Q: What is the target, and where does the binder sit?

A: It is a bacterial four-helix bundle protein, possibly one domain of it. The site spans a helical face, the N-terminal tail and a short loop between helices.

Q: The target sequence is: MSESLVYKKAFHFSIDIVNFYKTLLKDKKEYILSKQLLRCGTSVGANIKEALDAQSKPDFLSKMNIALKEASEVEYWLDLLKSIDYLDEKLYRDLMSQCIELNRMLSAIVKTVKCQVKQIKDFS

The starting design, a 75-residue minibinder, is: NAAEIERLKQEIWALETRQAMIKIDMRPAVRRYKRENPGADPAEIRRIEERYERMHAPADRRQNRLIRRVEELQQ

Predicted structure:
């Protein structure tokens, strides 16, 4: 079976977040906000990975919802870092476009699976 | 093109969901077989897994075609 598309994109995003984190440490000497971004930015892919290993649809949904919340938090930190000039326009557009795409993918998946989980509960 | 790209993306994400549900359904099927057949024959477990892989493969192929189509429309 082929690798999950959403996981592949989230892993690539995690790499870009780590590389940006490194520049905040090295070039800006920023150690606090950068750790917040690193945590949520890499947690998107980590939670998708956990969801892909889920043993049930409710477990899958739970992990995908966590990934979605982490992606939303990344949007906040990117906006903040951009607003205080720690993130240039080109890198901001790239990271934000990846984050928005992940958010849309995760939202669509969650919506579909949520309907399936609700049907199971209604008949059980 | 924007409306077509959005429509294709929605189908791509629906296929992503189907692929995930196939994987999730395979695991209990394998566990049930092992529970009902102590000393489980590895070849029979492999045949169960192959059935689910055959269900997954058409979704993979369609998803890949749609991804390529979106990439073409975005050029």
């Amino acid at each position: 079976m082929s690798e999950s598309l959403v996981y592949k994109k989230a892993f690539h995003f995690s790499i870009d977040i780590v590389n940006f984190y490194k520049t905040l440490l090295k070039d800006k000497k920023e150690y606090i906000l950068s750790k917040q971004l690193l945590r949520c930015g890499t947690s998107v892919g980590a939670n998708i990975k956990e969801a892909l290993d889920a043993q049930s649809k409710p477990d899958f949904l739970s992990k995908m919802n966590i990934a979605l919340k982490e992606a939303s938090e990344v949007e906040y930190w990117l906006d903040l870092l951009k607003s205080i000039d720690y993130l240039d326009e080109k890198l901001y557009r790239d990271l934000m476009s990846q984050c928005i795409e992940l958010n849309r993918m995760l939202s669509a998946i969650v919506k579909t699976v949520k309907c399936q989980v609700k049907q199971i509960k209604d008949f059980s | 093109n924007a409306a077509e790209i959005e429509r294709l993306k929605q189908e791509i994400w629906a296929l992503e969901t189907r692929q995930a549900m196939i994987k999730i359904d395979m695991r209990p099927a394998v566990r049930r077989y092992k529970r009902e057949n102590p000393g489980a024959d590895p070849a029979e477990i492999r045949r169960i897994e192959e059935r689910y892989e055959r269900m997954h493969a058409p979704a993979d192929r369609r998803q890949n075609r749609l991804i390529r189509r979106v990439e073409e429309l975005q050029q």

How certain are the results?

A: Structures and binding effects alike are computed, not measured, and may be mistaken.

Q: Which binds more tightly, the K23E variant or the starting design?

A: The starting design, by prediction. Either side chain, on binder helix 1, rests against target M1. However, binder E16 loses contact with target I109, and binder D60 loses its hydrogen bond to the backbone of target S2. Reversing the charge may unsettle the fit around the tail.

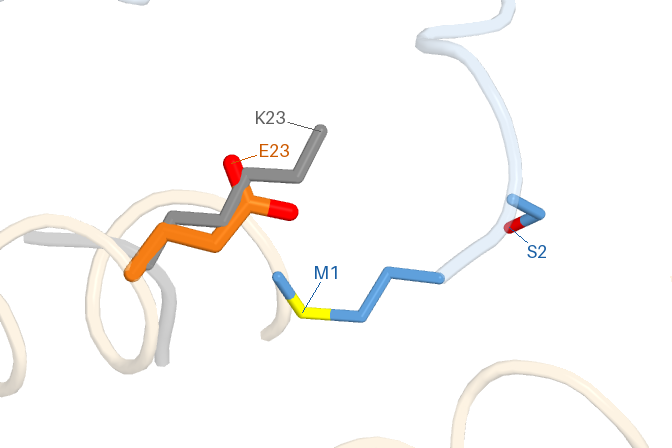
K23E, with the old side chain in gray, the new one in orange, and target M1 and S2 in blue. These views use one predicted model apiece and draw its polar contacts as dashes; a bond that most other predictions lack is treated as absent in the text.

Q: Is binding better after T17H?

A: No, it is predicted to be worse. On helix 1, threonine touches target T112, while histidine also reaches F60 and V113. Other contacts rearrange: binder W13 trades target A108 for E101, and binder K23 leaves target M1 for a salt bridge with D53. The ring may be too bulky here.

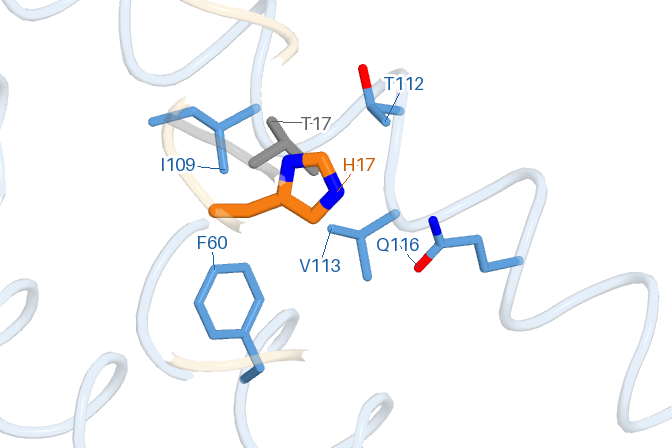
T17H beside target F60, T112 and V113.

Q: Could E6Q boost affinity?

A: No, it is expected to reduce it. Binder E6, early in helix 1, forms a salt bridge with target R104. Glutamine is similar in size but makes no lasting contact, which suggests the negative charge matters.

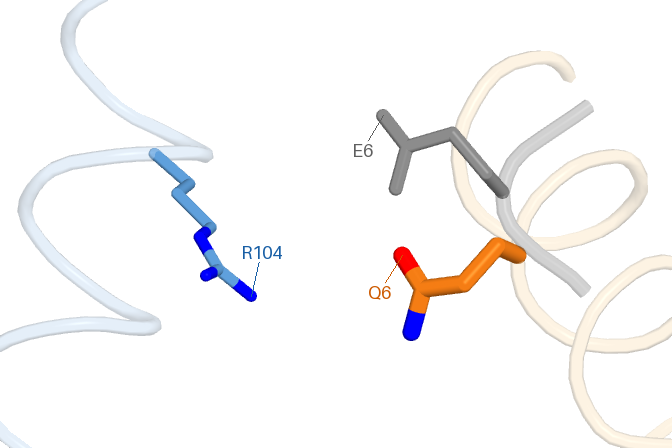
E6Q beside target R104.

Q: Is binding gained or reduced with W13F?

A: Reduced, in the prediction. Either ring on helix 1 lies against target R104, M105 and A108, and binder M21 even gains a contact with target Q116. The contacts don't explain the drop.

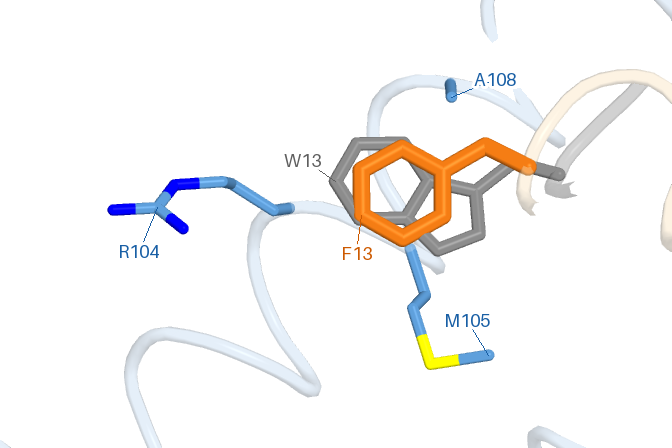
W13F with target R104, M105 and A108.

Q: What does E16Q do to affinity?

A: It sharply reduces predicted affinity. Binder E16, on helix 1, hydrogen-bonds to target S4 and the backbone of L5 and V6, and touches I109. A carboxylate generally suits the exposed backbone NH groups at the start of a helix. The glutamine variant has no reliable modelled position on the target, so the cause is uncertain.

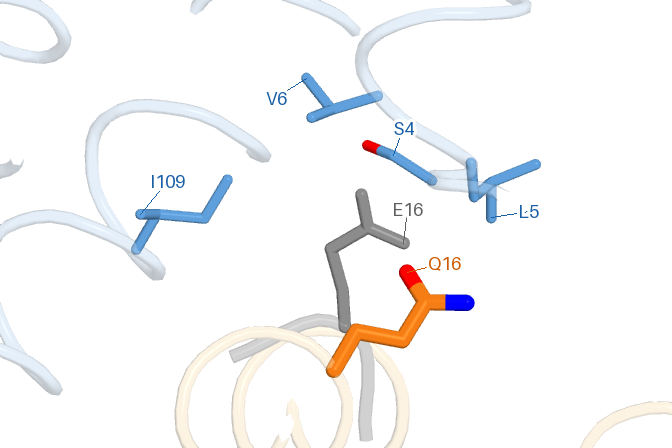
E16Q with target S4, L5, V6 and I109.

Q: Between M26Q and the best design so far, which binds more tightly?

A: The predictions favor the best design so far, still the starting one. Methionine on helix 1 sits against target M1, which glutamine only grazes. Contacts with target I109, L5 and the S2 backbone are also lost elsewhere. A hydrophobic partner probably suits M1 better.

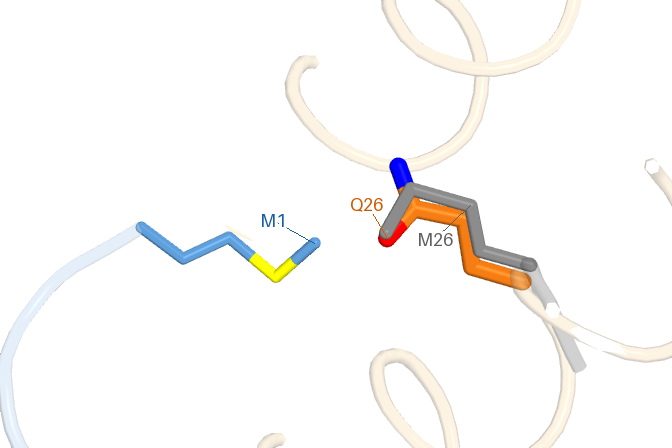
M26Q beside target M1.

Q: Is binding better after W13Y?

A: No, predicted binding is about unchanged, so tryptophan stays. Tyrosine covers the same target residues, R104, M105 and A108. Unlike phenylalanine, both tyrosine and tryptophan carry a polar group and extend farther, which may be why they fare better.

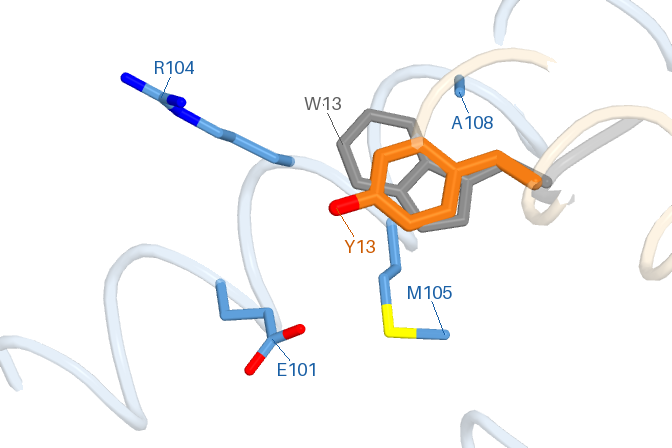
W13Y with target E101, R104, M105 and A108.

Q: Could P28N strengthen binding?

A: Yes, it is predicted to, and the change is kept. Proline makes no persistent target contact, while asparagine brushes target Q55. Binder D60 loses its bond to the target S2 backbone, and binder I67 leaves target L5, so contacts hardly explain the gain. Removing a proline may let helix 1 settle more favorably.

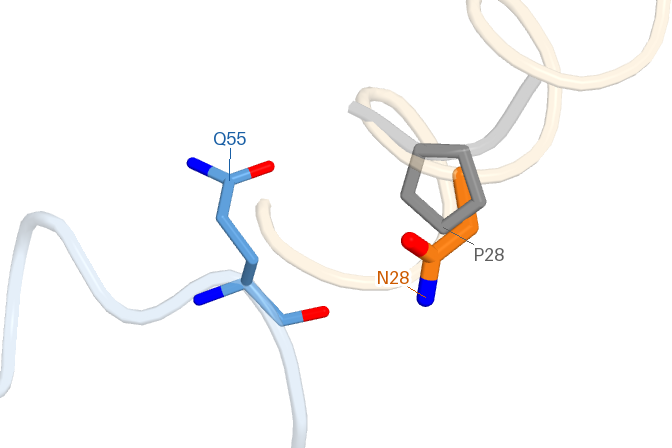
P28N beside target Q55.

Q: Is binding gained or reduced on adding E53Q?

A: Neither; it is modelled as about level, and the change is dropped. Both side chains on binder helix 2 lean on target M1, a contact that apparently needs no charge.

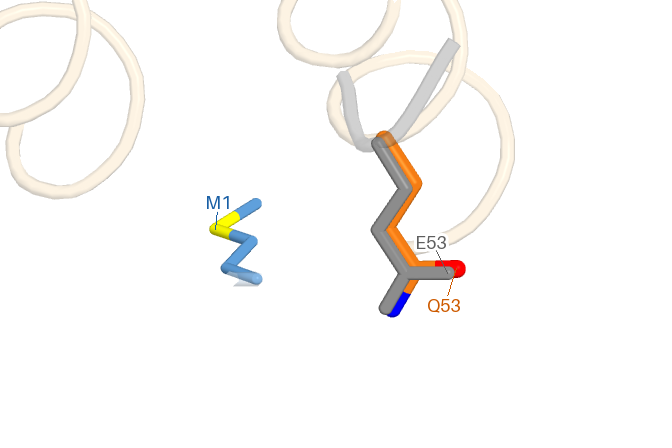
E53Q beside target M1.

Q: What does D25S do to affinity?

A: It leaves predicted affinity about the same, so aspartate stays. In the best design so far, D25 on helix 1 forms a salt bridge with target K57, whereas serine has no stable partner. That bridge seems to contribute little.

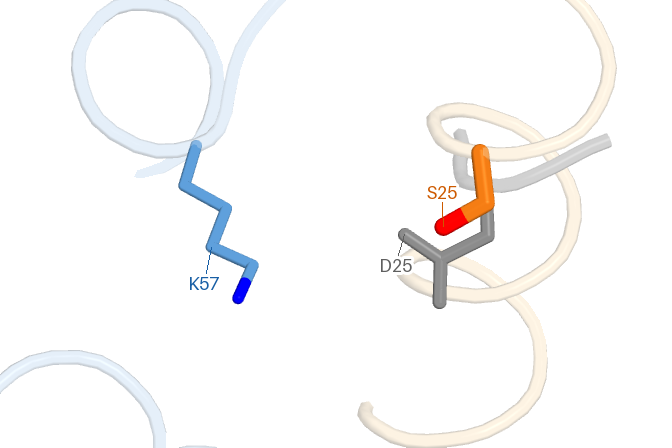
D25S beside target K57.

Q: Which binds more tightly, the A20I variant or the best design so far?

A: The A20I variant, by prediction, and the change joins P28N. Alanine on helix 1 touches only target F60, while isoleucine reaches L52 as well. The larger hydrophobic side chain probably fills spare room between them.

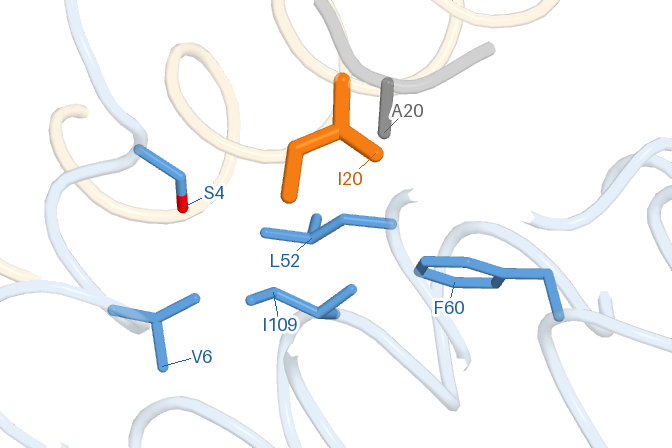
A20I among target V6, L52, F60 and I109.

Q: Is binding better after E6Y?

A: No, it is computed to be worse. The salt bridge to target R104 disappears, and tyrosine finds no lasting contact in its place. As with glutamine, losing the charge is the likely cost.

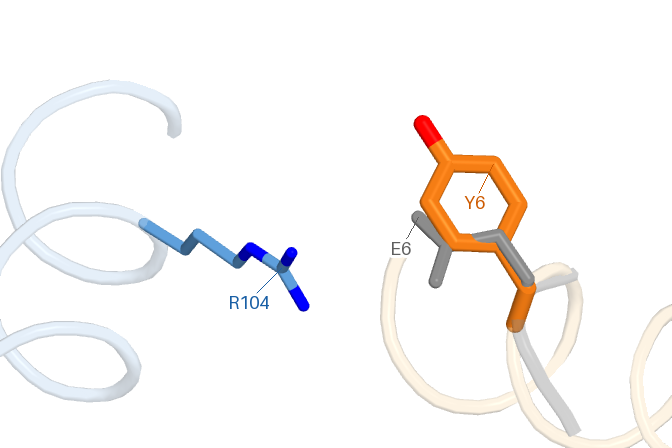
E6Y beside target R104.

Q: Could I24M boost affinity?

A: Yes, predicted affinity rises, and this change is carried forward too. In the best design so far, isoleucine on helix 1 touches only target F60. Methionine keeps that contact and adds the target loop residues A54, Q55 and S56. Its longer, flexible chain plausibly follows the loop better.

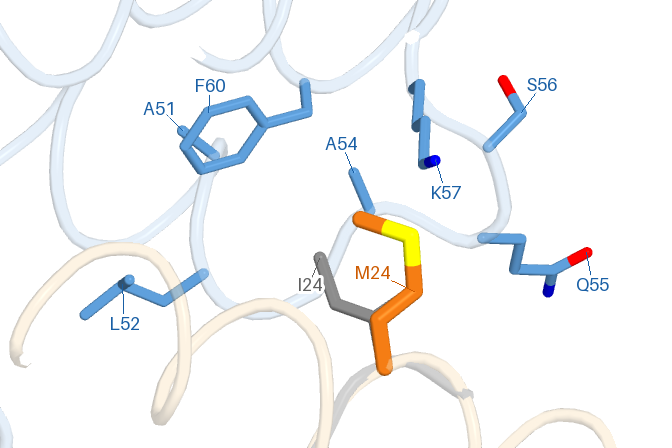
I24M with target A54, Q55, S56 and F60.

Q: Is binding gained or reduced with K23P?

A: Reduced, according to the prediction. Lysine now both touches target M1 and hydrogen-bonds to the S2 backbone; proline keeps only the M1 contact. Binder M24, R27 and E53 also lose contact with target F60, D53 and M1, respectively, suggesting that proline distorts helix 1.

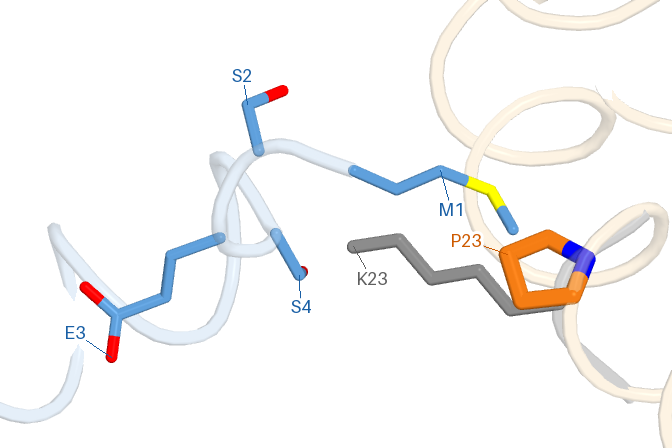
K23P with target M1, S2, E3 and S4.

Q: What does E16S do to affinity?

A: It leaves computed affinity roughly level, and glutamate stays. Serine gives up the hydrogen bonds to target S4, L5 and V6 and only skims L5. Neither those bonds nor the charge looks essential in this design, so their loss is not enough to explain E16Q. That change is made in the starting design, however, and the contacts don't resolve the difference.

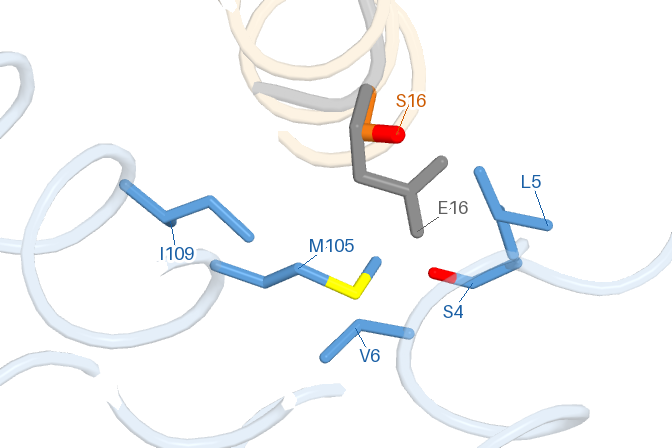
E16S with target S4, L5 and V6.

Q: With E53Q added to the best design so far, which version binds more tightly?

A: Neither; they look equivalent in the predictions, and glutamate stays. Either residue again rests against target M1, so the charge still seems unimportant.

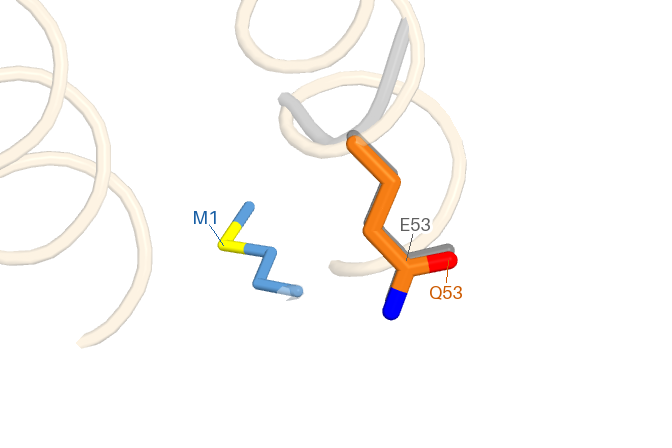
E53Q next to target M1.

Q: Which design is best overall?

A: The one carrying A20I+I24M+P28N. It is predicted to bind far better than the start, with a confidently modelled interface in which binder N28 hydrogen-bonds to the backbone of target Q55.

Its sequence is: NAAEIERLKQEIWALETRQIMIKMDMRNAVRRYKRENPGADPAEIRRIEERYERMHAPADRRQNRLIRRVEELQQ

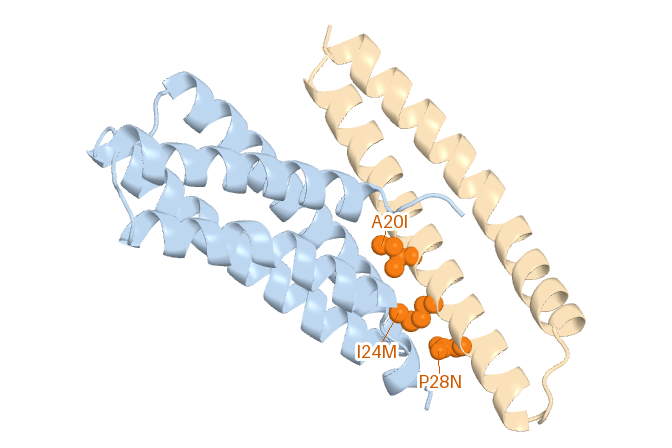
The whole final complex, with the target in pale blue, the binder in pale orange and the A20I+I24M+P28N side chains as orange spheres.

Q: What does this target want from a binder?

A: The predictions favor a helix with hydrophobic side chains around target F60: isoleucine at binder position 20 reaching target L52, and methionine at 24 lying along the target loop. Asparagine is preferred to proline at 28. Binder M21 and R27 also contact this region, though no variant tests them.

Around that center, they favor a negative charge at binder position 6 for target R104, tryptophan or tyrosine at 13, compact threonine at 17, and lysine at 23 and methionine at 26 against the target's tail. Binder position 16 accepts glutamate or serine, and the charges at 25 and 53 appear dispensable.

They disfavor neutral replacements at 6, phenylalanine at 13, histidine at 17, glutamate or proline at 23, and glutamine at 26 or, above all, at 16.